# Side-chain requirements of a minibinder for Bartonella VirB11

The surface that this binder covers on VirB11, a type IV secretion system protein from Bartonella, is built around strands with backbone groups available for pairing. Hydrophobic side chains from these strands and neighbouring helices line its centre, while acidic residues and proline-containing loops border it. The binder, a 67-residue miniprotein, lays its single strand between two target strands and rests its helices on the surrounding surface.

Target sequence: MKQNFQNLSDETTAIVLTKLKPIDNFLKDESLFEIVINRPYQVMIEGISGWKTIEVPEFSFNELMGMAKVIAAYSKQSISDKNPILSATLPNNERIQIVIPPAVKKH

Starting binder sequence: PVPNNVKIYIQFPPTNPARKARAKQPPSPARREFVRQALAKLEEYLRRGEISEAEYRRYRRQLEALL

Backbone model:
Amino acid sequence: MKQNFQNLSDETTAIVLTKLKPIDNFLKDESLFEIVINRPYQVMIEGISGWKTIEVPEFSFNELMGMAKVIAAYSKQSISDKNPILSATLPNNERIQIVIPPAVKKH
Amino acid sequence: PVPNNVKIYIQFPPTNPARKARAKQPPSPARREFVRQALAKLEEYLRRGEISEAEYRRYRRQLEALL
């Protein structure tokens, strides 16, 4: 069966992969061990050569929040102040952990 | 103080020799720091009453399993 990415169930997978597109090259790089995002616009990667920090201008705070929500829906979970931590498996068996910040009261 | 942002951590499965060798090493500094910061946020959610003690213990176990 060679239609894994073309099945109807793969449409929800495609939405996740679209959100991950800015780091798709890292997700496909077999030399990497971990990817960490601690702040907007930056991705840290660890691989055989050690750690590197990469600028990713697409990854604003709002984009990262949108990614969290798409991954939550994909894994049949929610992410919110009541469920602030998400643990899921991505389509290619990567494990992902997401922590959102507490809500900031508006002035 | 560091901005309070969305934090994301991705681990690859140990499917090749380099990854298998890496998996035998202690948790990376980045993984330990991710867990430390996540636990601190979790404690803050608990102190504010936004999650229950049962939810706190469940999330803590999930986070500590990364170490």

All structures and binding effects described here come from computation, not from measurement. Each design adds a mutation to the best design so far and is compared with it.

## The loop before the second helix

The first design carries S28K. In the starting binder, S28 lies in the loop before the second helix and forms a hydrogen bond with target E34. If this mutation is made, binding to the target is predicted to be poorer. The lysine gives up the hydrogen bond and only grazes target E46, so its charge appears to find no useful partner despite the acidic surroundings.

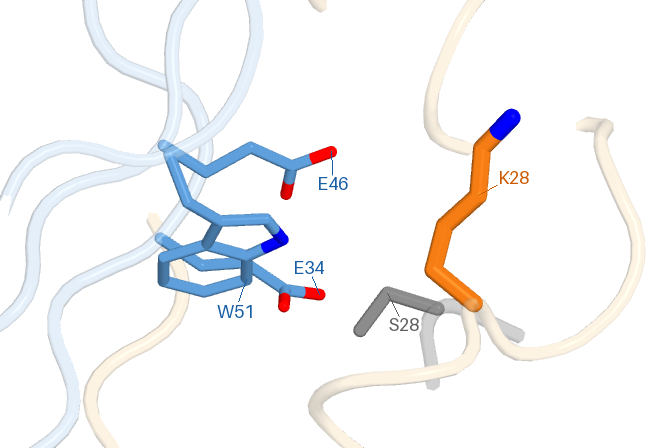
The S28K site with target E34, E46 and W51, showing the old side chain in gray, the new one in orange and target residues in blue. Each close-up shows one of several predicted models, with close polar atoms joined by dashes; the discussion ignores those that don't recur across predictions.

S28R exchanges the same serine, with its bond to target E34, for arginine. According to the prediction, this makes the binder worse at holding the target. The arginine does form a salt bridge with target E46, but binder Y9 no longer packs against target Q97, and binder A18 loses target I48. The new ion pair apparently fails to repay these losses.

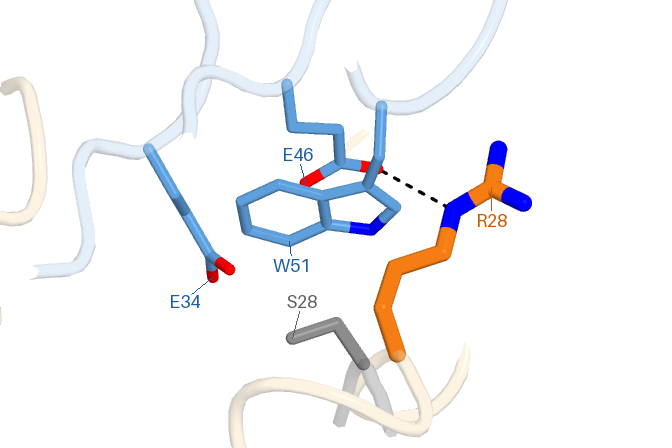
The S28R mutation beside target E34, E46 and W51.

Next, S28Y is examined, placing an aromatic ring where the serine bonds to target E34. Predicted binding is diminished by it. The tyrosine lies against target E46 and W51, while the E34 bond disappears. All three replacements also separate binder A18 from target I48, which suggests that bulk in this loop disturbs the fit nearby. The serine stays.

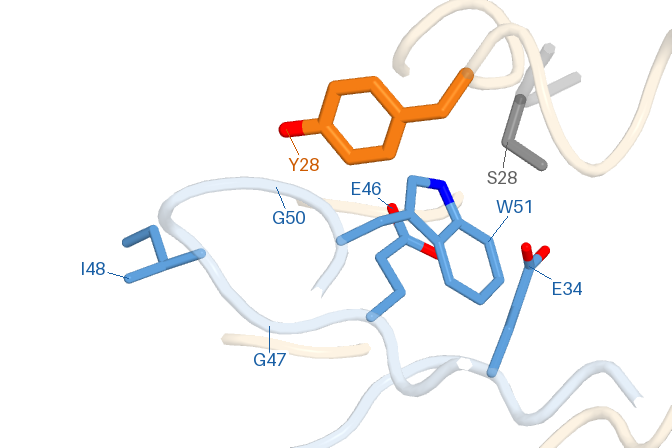
The S28Y mutation among target residues including E34, E46, I48 and W51.

## The binder strand and the contacts around it

I8V shortens a side chain in the binder strand, where I8 pairs with the backbone of target I37 and nestles among target I37, I96 and I98. With this mutation, the binder is predicted to bind the target more readily. Valine preserves those contacts, and binder K7, Y45 and I51 gain packing against target N38, I100 and P84, respectively. A smaller residue that is still β-branched, and so suited to a strand, may let the binder settle more closely. I8V is carried forward.

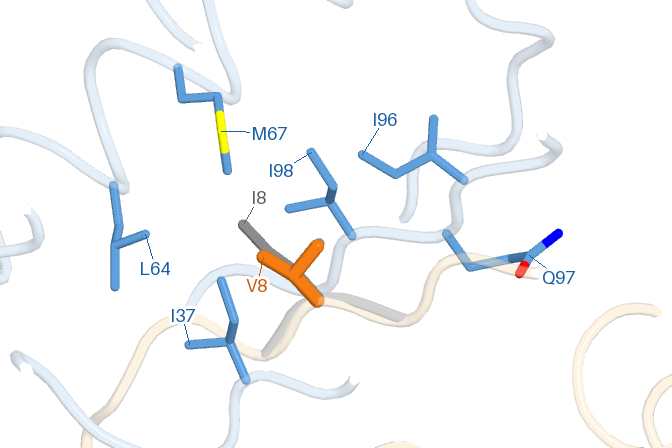
The I8V mutation surrounded by target I37, L64, M67, I96, Q97 and I98.

N16T alters the loop after the strand, where binder N16 hydrogen-bonds to both the backbone and the side chain of target E30. From what the model says, the mutation likely diminishes binding. Threonine makes only glancing contact with E30, probably because its hydroxyl cannot reach as far as the asparagine amide.

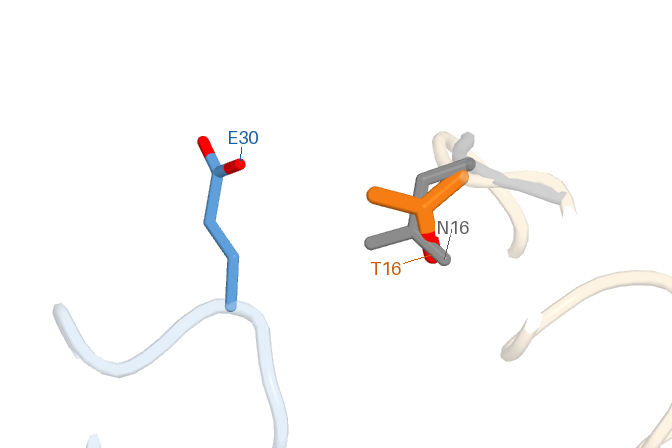
The N16T mutation next to target E30.

In the first helix, binder R22 rests against target F33 and forms a salt bridge with target E46. If R22K is made, binding is expected to be far poorer. Lysine retains both interactions, although binder A18 loses its packing with target I48 and binder Y45 with target I100. The same losses accompany the milder N16T, so the contacts do not explain the size of this effect. Arginine's flat guanidinium group may supply a geometry that charge alone cannot.

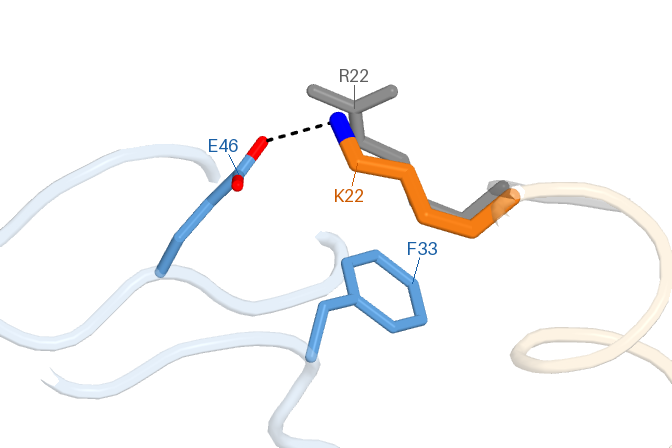
The R22K mutation with target F33 and E46.

L63E introduces an acid into the third helix, where binder L63 touches target I85. The prediction is that the binder becomes worse at holding the target. Glutamate still reaches I85, but a carboxylate held against a hydrocarbon side chain probably sheds water without gaining a polar partner.

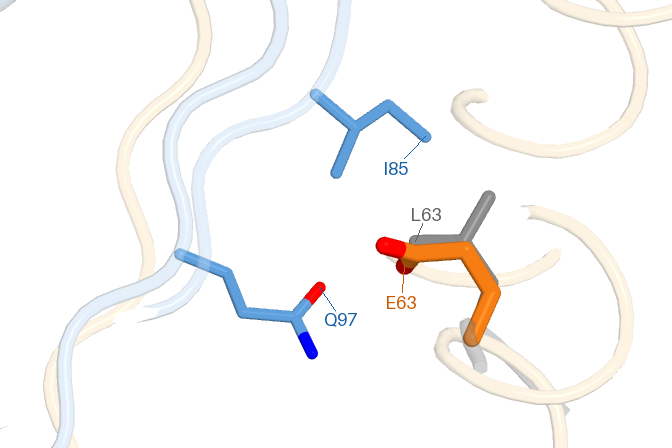
The L63E mutation near target I85 and Q97.

Here P13T is examined, at a binder proline just past the strand that contacts target N93 and E94. Modelled binding is weakened by it. Threonine hydrogen-bonds to the backbone of N93, but neither it nor binder I10 now lies against E94. The proline ring may hold this loop in a shape that favors those contacts.

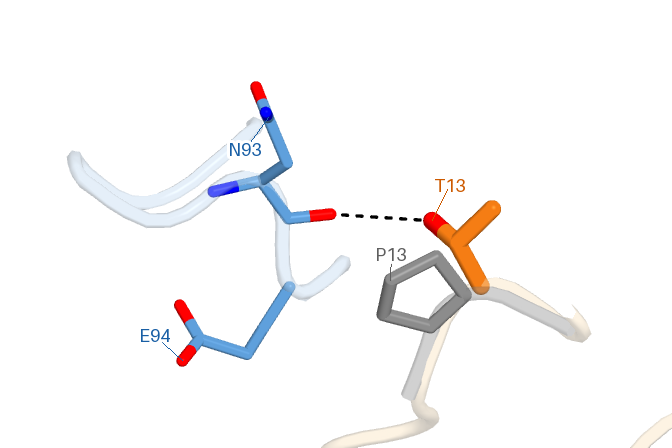
The P13T mutation beside target N93 and E94.

R48E reverses a charge in the second helix. Binder R48 lies against target P102 and hydrogen-bonds to the backbone of target A103, while sitting near the like charge of target K105. The mutated binder is predicted to bind less readily. Glutamate makes no lasting target contact, and binder E44 and Y45 lose packing along target I100 to P102. The arginine's contacts seem to outweigh any repulsion from K105.

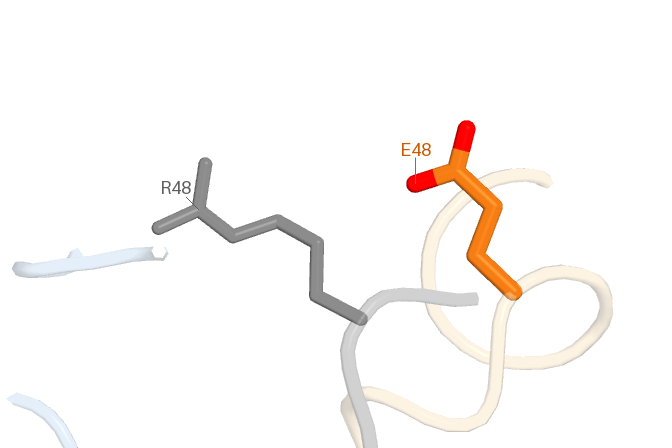
The R48E mutation, with the previous binder superimposed on the new pose.

P13I returns to the proline that touches target N93 and E94, this time with a hydrophobic replacement. The model indicates that it likely diminishes binding. Isoleucine keeps N93 but loses E94, as does binder I10. Since polar and nonpolar substitutes behave alike, the constrained backbone of proline is plausibly what matters.

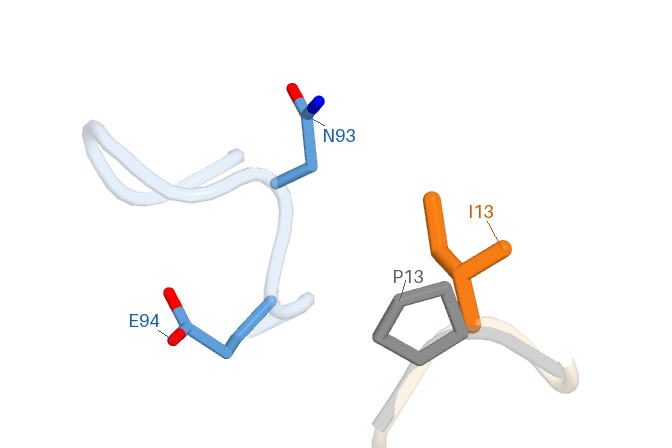
The P13I mutation beside target N93 and E94.

## The central groove and its ends

Binder F12 occupies a pocket formed by target L27, L32, F33, E34, I35 and E94, and pairs with the backbone of F33. If F12Y is made, binding is expected to be poorer. Tyrosine gains a hydrogen bond to the backbone of target F26 but loses the F33 pairing and the E94 contact. Accommodating a hydroxyl at the tip of the rigid ring may shift the residue in its pocket.

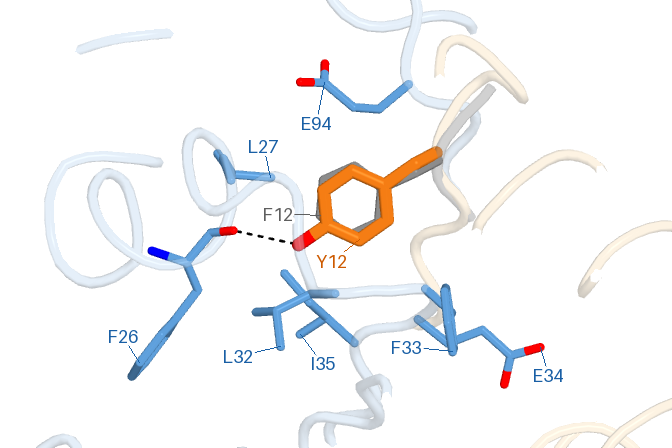
The F12Y mutation with target F26, L27, L32, F33, E34, I35 and E94.

Y9L changes a strand residue that hydrogen-bonds to target E34, contacts target E34, V36 and Q97, and pairs with the Q97 backbone. According to the prediction, it makes the binder better at holding the target. Leucine forfeits the E34 hydrogen bond and the V36 contact but keeps the rest. Binder R22, S28 and A30 now press against target E46, W51 and V36, respectively, although binder A18 and K41 lose contacts. Removing the ring may let neighbouring parts of the binder close in. Y9L joins I8V in the best design so far.

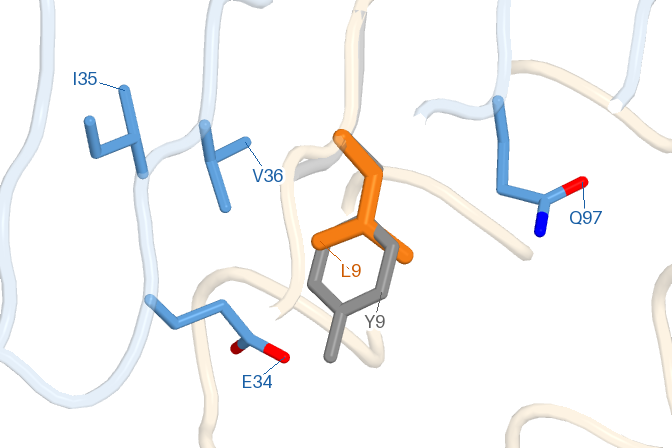
The Y9L mutation with target E34, I35, V36 and Q97.

The next design examines V6Y, just before the strand, where binder V6 fits against target F61, L64 and M65. Predicted binding is greatly diminished. Tyrosine loses F61, reaches target A68, I98, I100 and P101, and bonds to the L64 backbone, while binder N4 and N5 lose contacts with target P101, N38 and R39. The ring probably displaces this segment, so touching more of the target need not mean fitting it better.

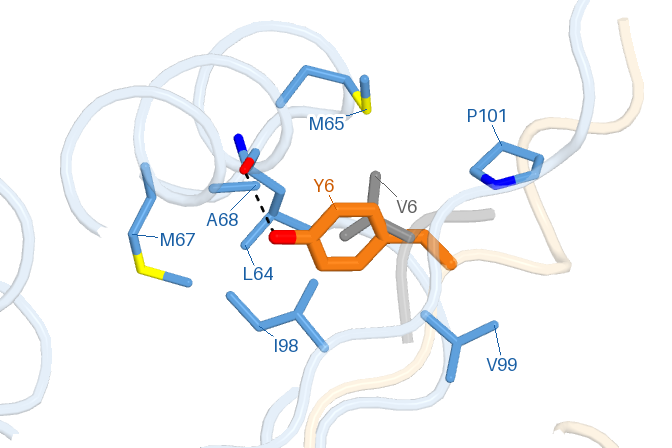
The V6Y mutation among target residues including L64, M65, A68, I98 and P101.

## The second helix beside target N38

E33D shortens an acidic residue of the binder's second helix that only brushes target N38. With this mutation, the binder is predicted to bind about as before. Aspartate is equally marginal at N38, which may account for the indifference, although binder K41 regains contact with target V99. The glutamate is retained.

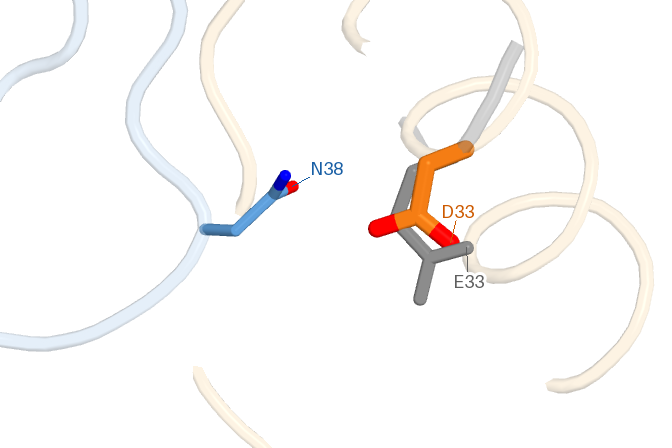
The E33D mutation near target N38.

Q37D falls one helical turn further on, where binder Q37 likewise makes scant contact with target N38. From what the model says, it likely enhances binding. The aspartate has no stable target contact itself, yet binder K7, E33 and the backbone of A30 all gain hydrogen bonds to N38, while binder N4 and N5 lose some packing. The benefit seems indirect, perhaps because the shorter side chain leaves N38 room to meet these partners. Q37D is carried forward with I8V and Y9L.

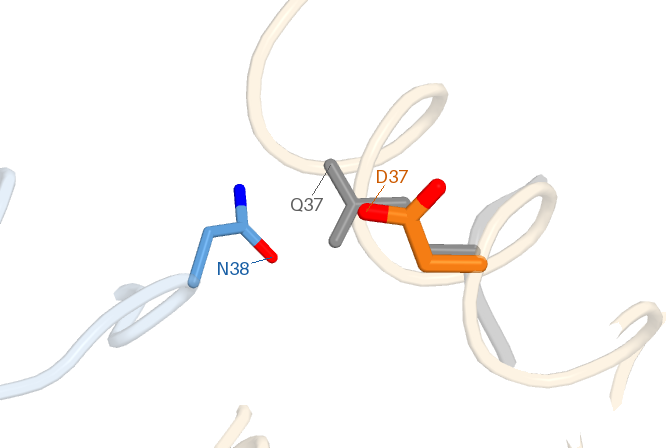
The Q37D mutation near target N38.

## The pocket at target L27 and the neighbouring strands

F12Q puts a flexible polar side chain where phenylalanine contacts target L27, L32 to I35, and E94. If it is made, predicted binding is comparable. Glutamine loses most of that packing but hydrogen-bonds to the backbones of target F26 and L27, and its own backbone pairs with target F33. These bonds may compensate for the missing ring. The mutation is not adopted.

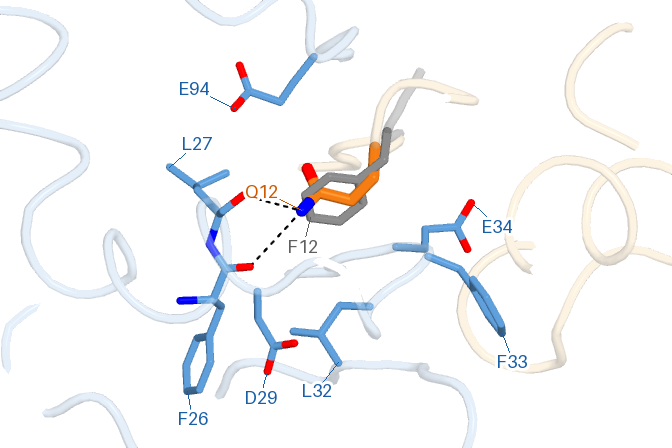
The F12Q mutation among target residues including F26, L27, L32 and F33.

F12W places a larger ring in the same pocket between target L27, I35 and E94. In the prediction, the binder is no better or worse at holding the target. Tryptophan preserves the packing and bonds to the L27 backbone, but binder P13 loses target N93 and E94, and binder R19 loses its salt bridge with target E30. Gains and losses appear to cancel, and F12 stays.

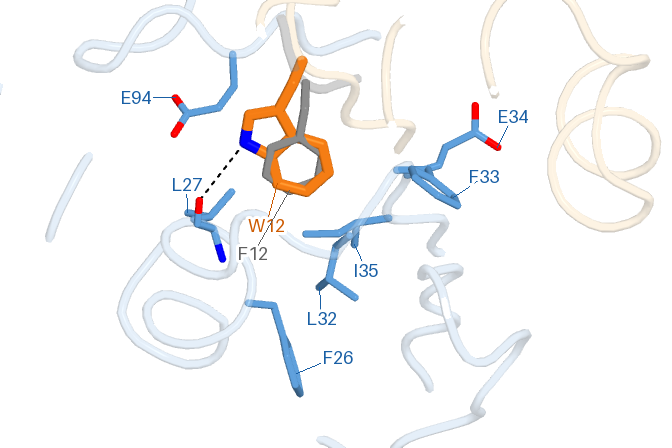
The F12W mutation with target F26, L27, L32, F33, E34, I35 and E94.

Here K7V is examined, at a binder strand residue that hydrogen-bonds to target N38 and pairs with the backbone of target V99. Computed binding is essentially unaffected. Valine loses the N38 bonds but keeps the pairing and lies against both residues, so its packing and preference for strands may make up the difference. The lysine is kept.

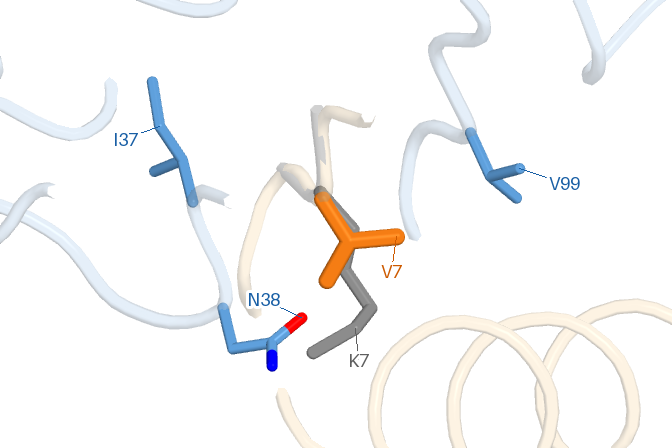
The K7V mutation with target I37, N38 and V99.

A30M enlarges a residue early in the second helix, where binder A30 sits against target V36, M44 and W51 and bonds through its backbone to target N38. The binder is now predicted to bind less readily. Methionine touches the same hydrophobic residues, but both it and binder E33 lose their hydrogen bonds to N38. The longer side chain probably nudges the helix out of position.

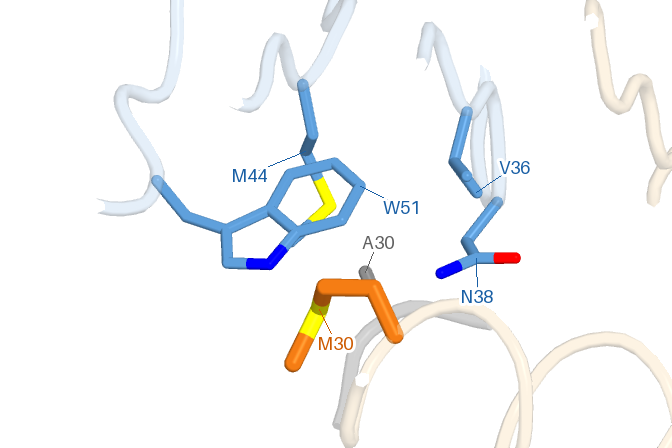
The A30M mutation with target V36, N38, M44 and W51.

## The interface as a whole

The best design overall combines I8V, Y9L and Q37D. It is predicted to bind far better than the starting design, and its interface is modelled with confidence.

Final binder sequence: PVPNNVKVLIQFPPTNPARKARAKQPPSPARREFVRDALAKLEEYLRRGEISEAEYRRYRRQLEALL

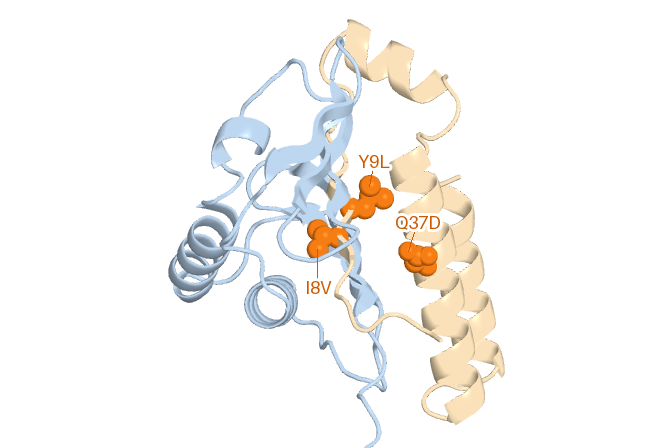
The final complex, with the target in pale blue, the binder in pale orange and the side chains changed by I8V, Y9L and Q37D as orange spheres.

The predictions favor a binder anchored by backbone pairing between its residues 7 to 11 and target I35, I37, R95, Q97 and V99. Along and beside this strand they prefer modest hydrophobic side chains, with valine at binder positions 6 and 8 and leucine at 9. Short residues also suit the adjoining loop and helix, namely serine at 28, alanine at 30 and aspartate at 37. Every retained mutation makes a side chain smaller, and the contacts gained appear at other residues.

Around this core, the predictions favor arginine at binder position 22 for target F33 and E46, arginine at 48 for target P102 and A103, proline at 13, asparagine at 16 for target E30, and leucine at 63 against target I85. Other binder positions allow some choice: 7 accepts lysine or valine, 33 either acid, and 12 phenylalanine, tryptophan or glutamine, though tyrosine, tried in an earlier background, is disfavored. The changes to avoid are added bulk at 28 or 30, acids at 48 or 63 and, above all, tyrosine at 6 or lysine at 22.